User: The target is an archaeal DUF3368 domain-containing protein, or possibly one domain of it, and the binder is a nanobody.
Target sequence: METLIRRFENSENIDSKVLEEEIVFLAKNLEILRITGKISNDAFLDAGMIQGGLSIISNLLSQGLKTQDVKGQLKRLKDKSIVLGNSYPELDQLIESMR
Starting nanobody: QVQLQESGGGLVQAGGSLRLSCAASGTISSINYMGWYRQAPGKEREFVATIDRGGSTDYADSVKGRFTISRDNAKNTVYLQMNSLKPEDTAVYYCAVLVRGIRFKPYWGQGTQVTVSS

This is the structural model for those sequences.
């Protein structure tokens, strides 16, 4: 999760379409990891909160919010992804290995 | 298709309390994200609070310690308990819901007005 979010952390202009593509990747592979037993249901639900926040950011950008108006929300999601990594140390690598 | 029904807004004096509710109905076997956002006049919609299906919460710094989000998974309902209200909390409050599936499009409520008078 953290690696995905870091790709947008320093962007001056987040392209909502690029962000949406990353959200689709994340959603698809979290489901695969849960169904195949690679992550617990708790890990899936906790990751889903961060995915949900990203989907809201993408929707707001598509409605005309500027990147600077969502940077605070994005930083909050990055911080939560770090905490998630403390609880599920292998999750970020599992997701990124599916690229 | 998901329908959202918000309630509990109104006029309250500074220092007062309100409790907002948002009930989700329709095809909802798995709601992984429920949250509250607000939009003051002339401002952009901003994050207030979120809760996941497991009960983990997150809050904007401006409301931390004053607002409490909770959910009843059996009713697909999210609540926002707002205590120690300030005039700067005046806004339209929107419920947002994400349903798990192939499409991760958020559903928004129509909003409920909260007005805090000094």
């Amino acid at each position: 999760m953290e690696t995905l979010i870091r790709r947008f952390e320093n962007s001056e202009n987040i392209d909502s379409k690029v962000l949406e593509e990353e959200i689709v990747f994340l959603a698809k592979n979290l489901e695969i990891l849960r169904i195949t037993g690679k992550i617990s249901n708790d890990a899936f639900l906790d990751a889903g909160m961060i995915q949900g926040g990203l989907s809201i950011i993408s929707n707001l950008l598509s409605q005309g919010l500027k990147t600077q108006d969502v940077k605070g929300q994005l930083k909050r999601l990055k911080d939560k992804s770090i905490v998630l990594g403390n609880s599920y140390p292998e999750l970020d690598q599992l997701i990124e290995s599916m690229r | 298709q998901v329908q959202l029904q918000e309630s509990g807004g109104g006029l309250v004096q500074a220092g007062g309390s309100l409790r907002l509710s948002c009930a989700a109905s329709g095809t909802i076997s798995s709601i992984n994200y429920m949250g509250w956002y607000r939009q003051a006049p002339g401002k952009e919609r901003e994050f207030v609070a979120t809760i996941d299906r497991g009960g983990s919460t997150d809050y904007a710094d401006s409301v931390k310690g004053r607002f409490t989000i909770s959910r009843d998974n059996a009713k697909n309902t999210v609540y926002l308990q707002m205590n120690s209200l300030k005039p700067e909390d005046t806004a339209v409050y929107y419920c947002a819901v994400l349903v798990r599936g192939i499409r991760f499009k958020p559903y928004w409520g129509q909003g409920t007005q909260v007005t805090v008078s000094s």
What kind of site does it sit on?

Advisor: A mostly helical surface. The nanobody's CDR loops and part of its framework lie along the target helix carrying Gly52, Ser55, Ile56 and Asn59, and reach Gln73 and Arg76 on another helix. Numbering runs sequentially along each chain, without an antibody scheme. All structures and binding effects here come from computation, and none is measured.

User: What happens with proline 106 to alanine in the nanobody?

Advisor: Pro106, in CDR3, rests against the target's Ile56 and Asn59. The edit is expected to reduce affinity sharply. The variant has no reliable bound pose, so its contacts are unknown. Proline's ring offers a nonpolar surface and restrains the backbone, and alanine probably falls short on both.

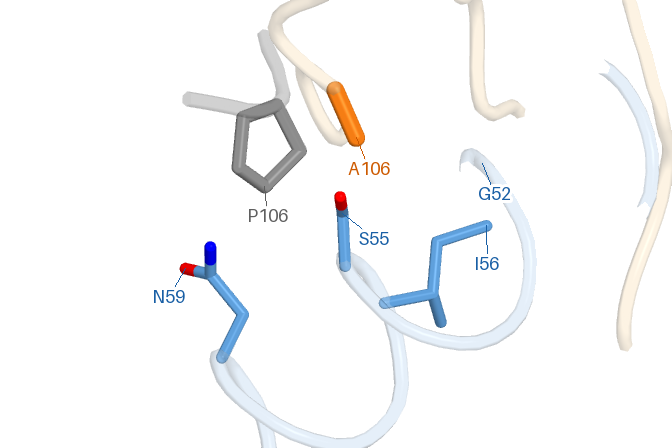
Proline 106 to alanine near target Gly52, Ser55, Ile56 and Asn59, with the old side chain gray, the new one orange and target residues blue. Dashes in these pictures mark polar contacts in a single prediction; the description keeps to bonds found in a majority of the models.

User: And aspartate 58 to tyrosine?

Advisor: The binder's Asp58, in CDR2, lies against target Arg76 and forms a salt bridge with it. Tyrosine is predicted to diminish binding greatly, and the complex becomes uncertain. The ring may be too bulky here, though the loss of charge could also contribute.

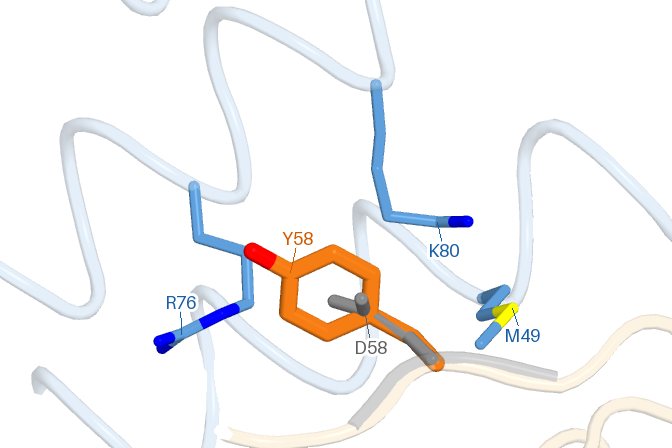
Aspartate 58 to tyrosine, laid onto the earlier pose, with target Met49, Arg76 and Lys80.

User: How does proline 106 to threonine fare?

Advisor: This replaces the ring that meets target Ile56 and Asn59. A large reduction in affinity is expected, with no dependable pose. Threonine's branching restricts the backbone somewhat, but apparently cannot substitute for proline.

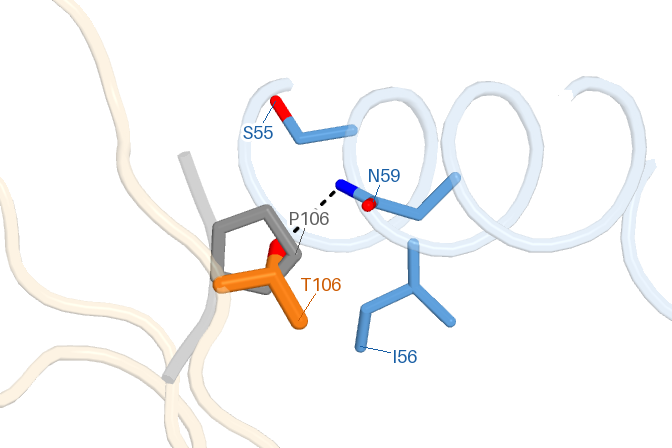
Proline 106 to threonine beside target Ser55, Ile56 and Asn59.

User: What about alanine 96 to glycine?

Advisor: Ala96, at the base of the binder's CDR3, only grazes target Ile56. The edit is predicted to diminish binding severely, and no convincing complex emerges. So faint a contact hardly explains that. Glycine may instead loosen the strand that supports the loop.

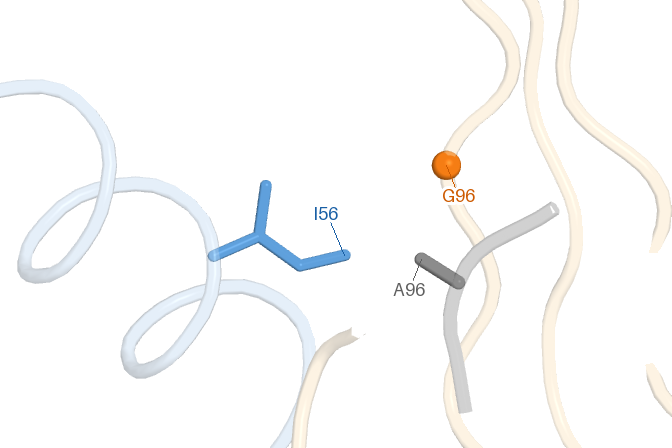
Alanine 96 to glycine with target Ile56.

User: What does tyrosine 33 to valine do?

Advisor: The binder's Tyr33, in CDR1, lies over target Gly52. Valine is expected to reduce affinity substantially, leaving the pose unresolved. Glycine has no side chain, so it leaves a flat patch on a helix that a ring can cover. Valine is probably too short to do so.

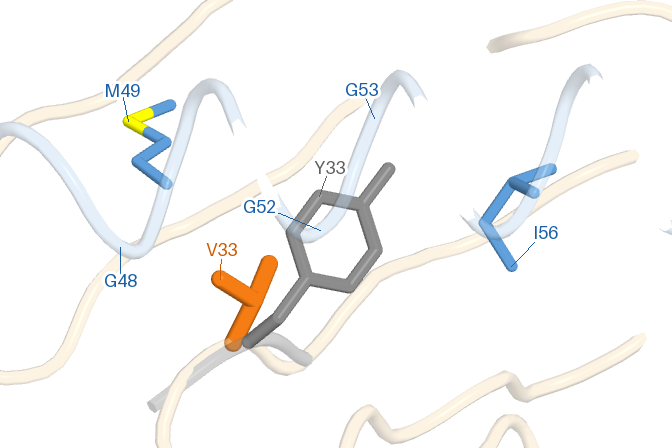
Tyrosine 33 to valine, laid onto the earlier pose, with target Gly48, Met49, Gly52, Gly53 and Ile56.

User: And aspartate 58 to tryptophan?

Advisor: Again the edit removes the aspartate paired with target Arg76. It is predicted to diminish binding steeply, without a trustworthy pose. Aromatic rings can stack against arginine, but neither one tried here seems to fit, which suggests limited room.

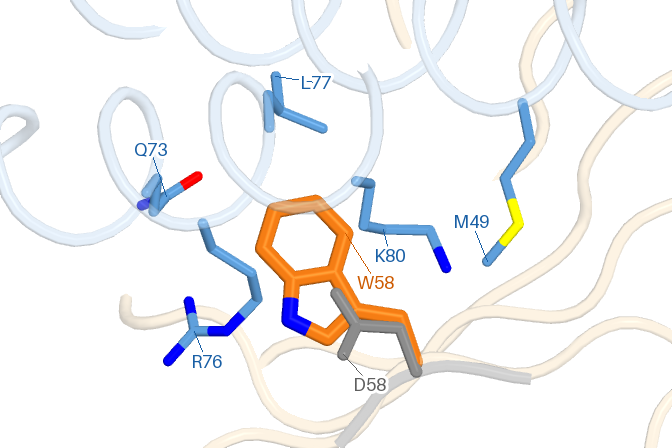
Aspartate 58 to tryptophan, laid onto the earlier pose, with target Met49, Gln73, Arg76, Leu77 and Lys80.

User: What comes of alanine 96 to tryptophan?

Advisor: The alanine just brushes target Ile56. With tryptophan, affinity is expected to stay about the same, so the starting nanobody remains the working design.

Trp96 packs against Ile56. Binder Asn32 gains a hydrogen bond to the backbone of target Leu45, binder Arg53 a salt bridge to Asp42, and binder Phe104 contact with Phe44. However, binder Pro106 and Trp108 lose their contacts with target Asn59. The gains and losses may cancel. Position 96 seems to tolerate bulk better than having no side chain.

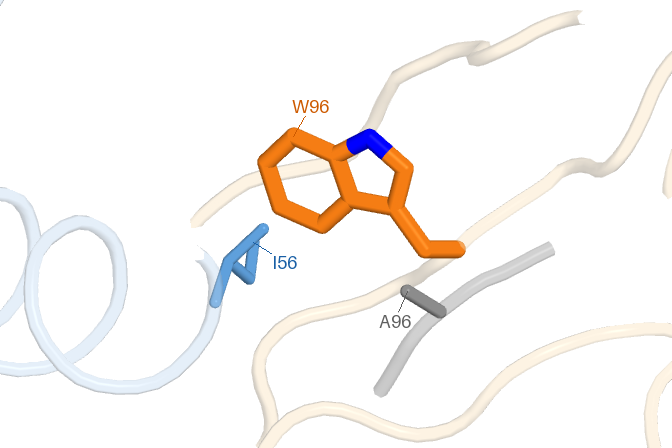
Alanine 96 to tryptophan with target Ile56.

User: What about proline 106 to serine?

Advisor: The proline sits on target Ile56 and Asn59, and serine is predicted to diminish binding drastically. No placement of the variant is reliable. A small polar side chain is likely a poor partner for isoleucine, and it leaves the loop freer to move.

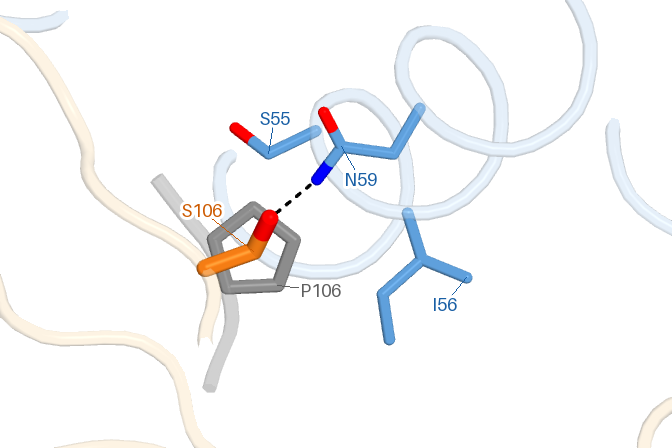
Proline 106 to serine near target Ser55, Ile56 and Asn59.

User: And proline 106 to phenylalanine?

Advisor: This puts an aromatic ring where proline touches target Ile56 and Asn59. It is expected to reduce affinity by a wide margin, and the bound arrangement is again uncertain. Nonpolar character alone appears insufficient, which points to proline's compact shape or backbone restraint.

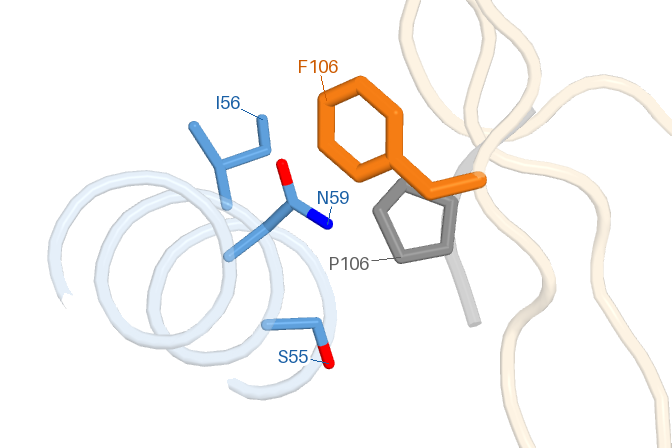
Proline 106 to phenylalanine near target Ser55, Ile56 and Asn59.

User: How about isoleucine 102 to serine?

Advisor: Ile102, in the binder's CDR3, has no consistent contact with the target. The edit is expected to enhance affinity, and this variant becomes the working design. Ser102 makes no consistent contact either, so contacts don't explain the result. Perhaps a small polar residue suits this part of the loop better.

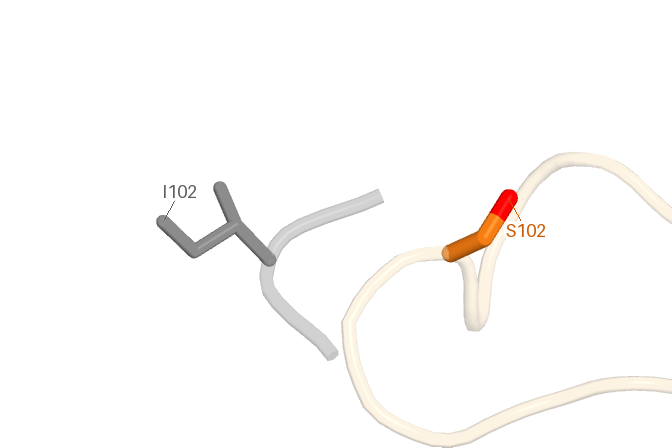
Isoleucine 102 to serine, with the old binder laid onto the new pose and no target residue close enough to draw.

User: With Ser102 in place, what does proline 106 to arginine do?

Advisor: Pro106 still leans on target Ile56 and Asn59. Arginine is predicted to diminish binding heavily relative to the working design, and yields no credible pose. Small, polar, aromatic and charged replacements all fare alike, so the likeliest common cause is loss of the proline ring itself.

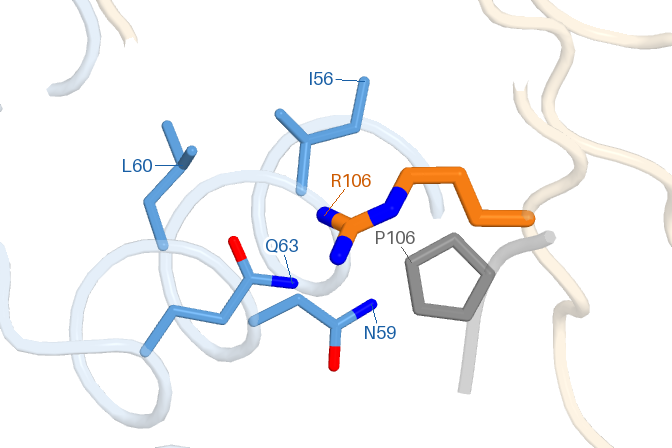
Proline 106 to arginine with target Ile56, Asn59, Leu60 and Gln63.

User: And leucine 98 to valine?

Advisor: The binder's Leu98, in CDR3, packs against target Gly52, Ser55 and Ile56. Valine is predicted to boost binding, and it joins Ser102 in the working design.

Val98 touches the same residues. Binder Asn32 now meets target Gly48, binder Tyr37 hydrogen-bonds to Gln73, and binder Arg53 rests on Leu45. The shorter side chain may let the nanobody settle more comfortably on the helix. Binder Arg103 loses a backbone hydrogen bond to target Ser55, and Asp58 loses its salt bridge to target Arg76. That bridge therefore looks dispensable, making bulk the likelier problem with aromatics at 58.

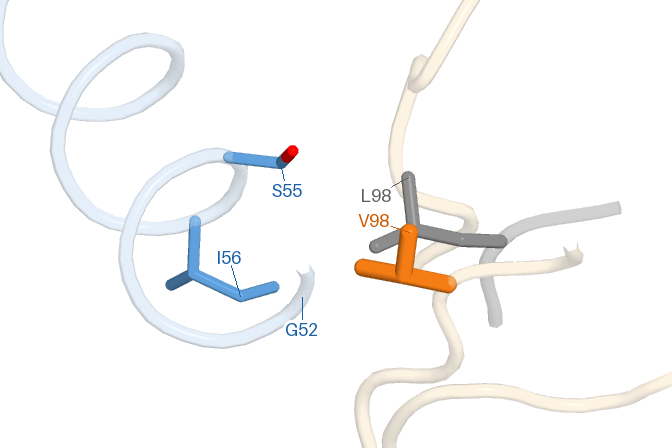
Leucine 98 to valine against target Gly52, Ser55 and Ile56.

User: What happens with aspartate 52 to asparagine?

Advisor: The binder's Asp52, in CDR2, lies against target Met49. This edit is expected to enhance affinity greatly, and it is carried into the working design.

Asn52 packs on target Leu45 and Met49, and hydrogen-bonds to Asp46 and the Leu45 backbone. Binder Ser56 also bonds to Asp46 and touches Met49, while binder Arg103 reaches target Glu20. Some contacts go: binder Asn32 with Gly48, Tyr33 with Ile56, and the Tyr37 hydrogen bond to Gln73.

The likely reason is that aspartate repels the target's Asp46 and is costly to bury beside nonpolar residues. Asparagine has nearly the same shape, but is neutral and can donate hydrogen bonds.

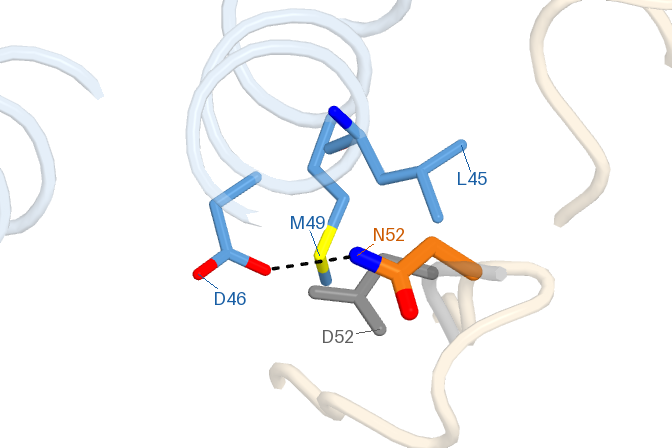
Aspartate 52 to asparagine, with the old binder laid onto the new pose, beside target Leu45, Asp46 and Met49.

User: What about tyrosine 59 to alanine?

Advisor: The binder's Tyr59, in CDR2, hydrogen-bonds through its backbone to target Arg76. Predicted binding is essentially unchanged, and the working design keeps tyrosine. Ala59 has no lasting target contact, binder Ser56 leaves Met49, and binder Val98 leaves Gly52 and Ile56. Those losses don't account for the level outcome, but the ring at 59 appears to contribute little.

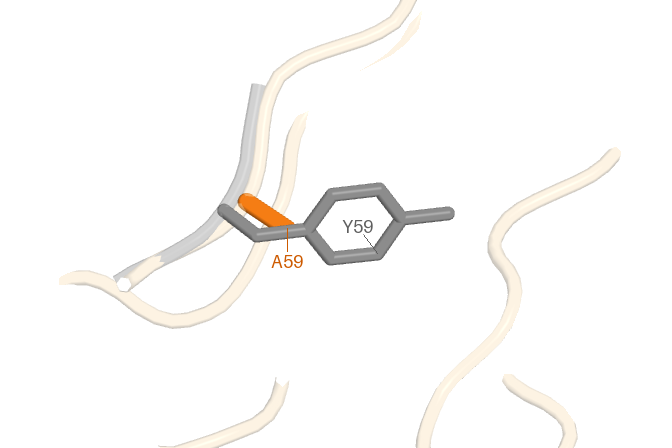
Tyrosine 59 to alanine, with no target residue close enough to draw.

User: And isoleucine 51 to phenylalanine?

Advisor: Ile51, in the binder's CDR2, doesn't regularly touch the target. No real shift in affinity is expected, so the edit isn't kept. Phe51 only skims target Met49, probably too lightly to matter.

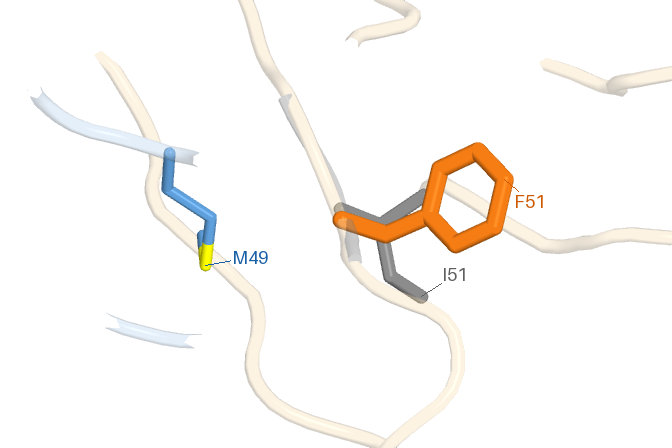
Isoleucine 51 to phenylalanine with target Met49.

User: How does arginine 53 to methionine fare?

Advisor: The binder's Arg53, also in CDR2, makes only glancing contact with target Leu45. Methionine is predicted to leave binding much as it is, and arginine stays. Met53 packs against Leu45, a natural nonpolar pairing, but binder Ser56 loses contact with target Met49. One may offset the other.

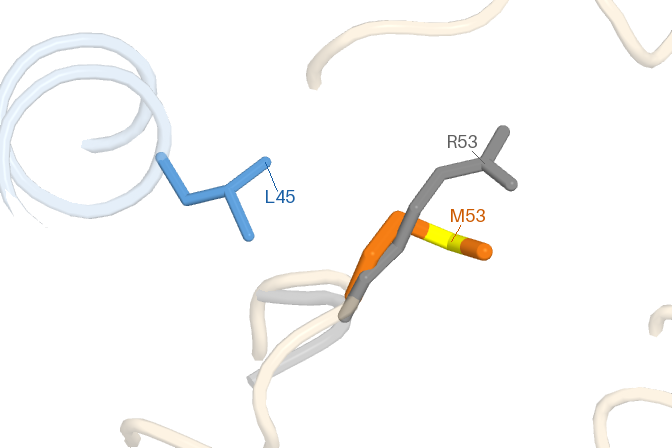
Arginine 53 to methionine with target Leu45.

User: What does tyrosine 33 to phenylalanine do?

Advisor: In the working design, Tyr33 covers target Met49, Gly52 and Gly53. Expected affinity holds about steady, so tyrosine is retained. Phe33 keeps those contacts and adds target Ile56, while binder Asn32 loses its hydrogen bond to Gln51 and binder Ser56 slips off Met49. Together with the valine variant, this suggests that the ring matters and the hydroxyl is optional.

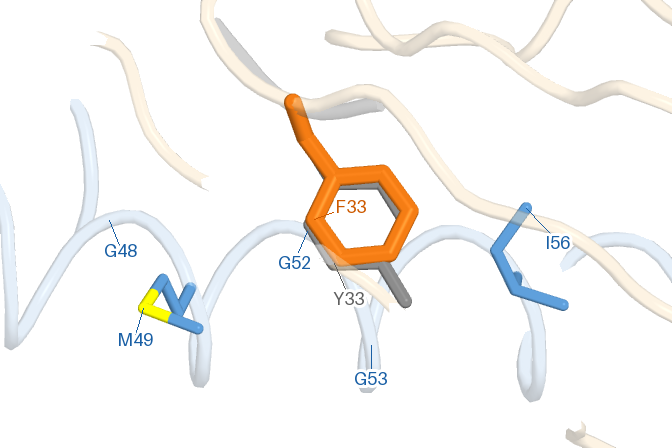
Tyrosine 33 to phenylalanine with target Gly48, Met49, Gly52, Gly53 and Ile56.

User: Which design comes out best overall?

Advisor: The one combining isoleucine 102 to serine, leucine 98 to valine and aspartate 52 to asparagine. It is predicted to bind far more strongly than the starting nanobody, and its interface is modelled with confidence.
Final sequence: QVQLQESGGGLVQAGGSLRLSCAASGTISSINYMGWYRQAPGKEREFVATINRGGSTDYADSVKGRFTISRDNAKNTVYLQMNSLKPEDTAVYYCAVVVRGSRFKPYWGQGTQVTVSS

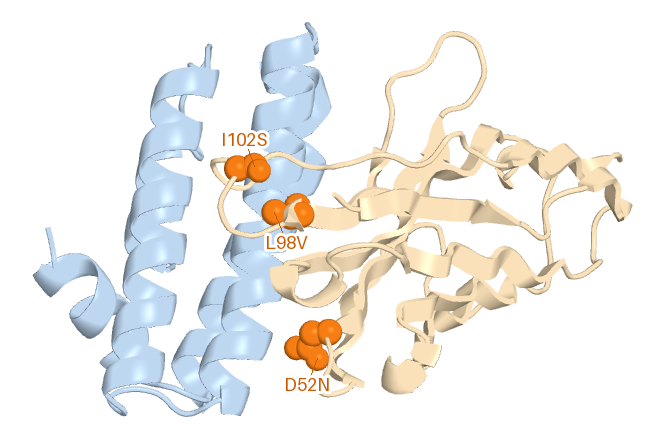
The whole final complex, with the target pale blue, the binder pale orange and side chains that differ from the start as orange spheres.

User: So what does this target want from a binder?

Advisor: The predictions favor close coverage of the target helix from Leu45 to Asn59. Near Leu45, Asp46 and Met49, that means a neutral hydrogen-bond donor, asparagine, at binder position 52, supported by Ser56. Over target Gly52 and Gly53, it means an aromatic ring at binder position 33. Against target Ser55 and Ile56, compact valine is preferred to leucine at 98, and proline belongs at 106. Serine is favored over isoleucine at 102, for reasons that remain unclear.

Other binder residues complete the modelled interface, though no edit tests them. Tyr37 and Trp108 pack on target Ile56, and Trp108 hydrogen-bonds to Asn59. Phe47 lies against target Gln73 and Arg76, Asp61 pairs with Arg76, and Arg103 forms salt bridges with target Glu20 and Glu21.

The predictions argue against an acidic residue at binder position 52, bulky aromatics at 58 beside target Arg76, valine at 33, glycine at 96 and every tested replacement of Pro106. Extra nonpolar contact from positions 51, 53 or 96 brings no predicted gain.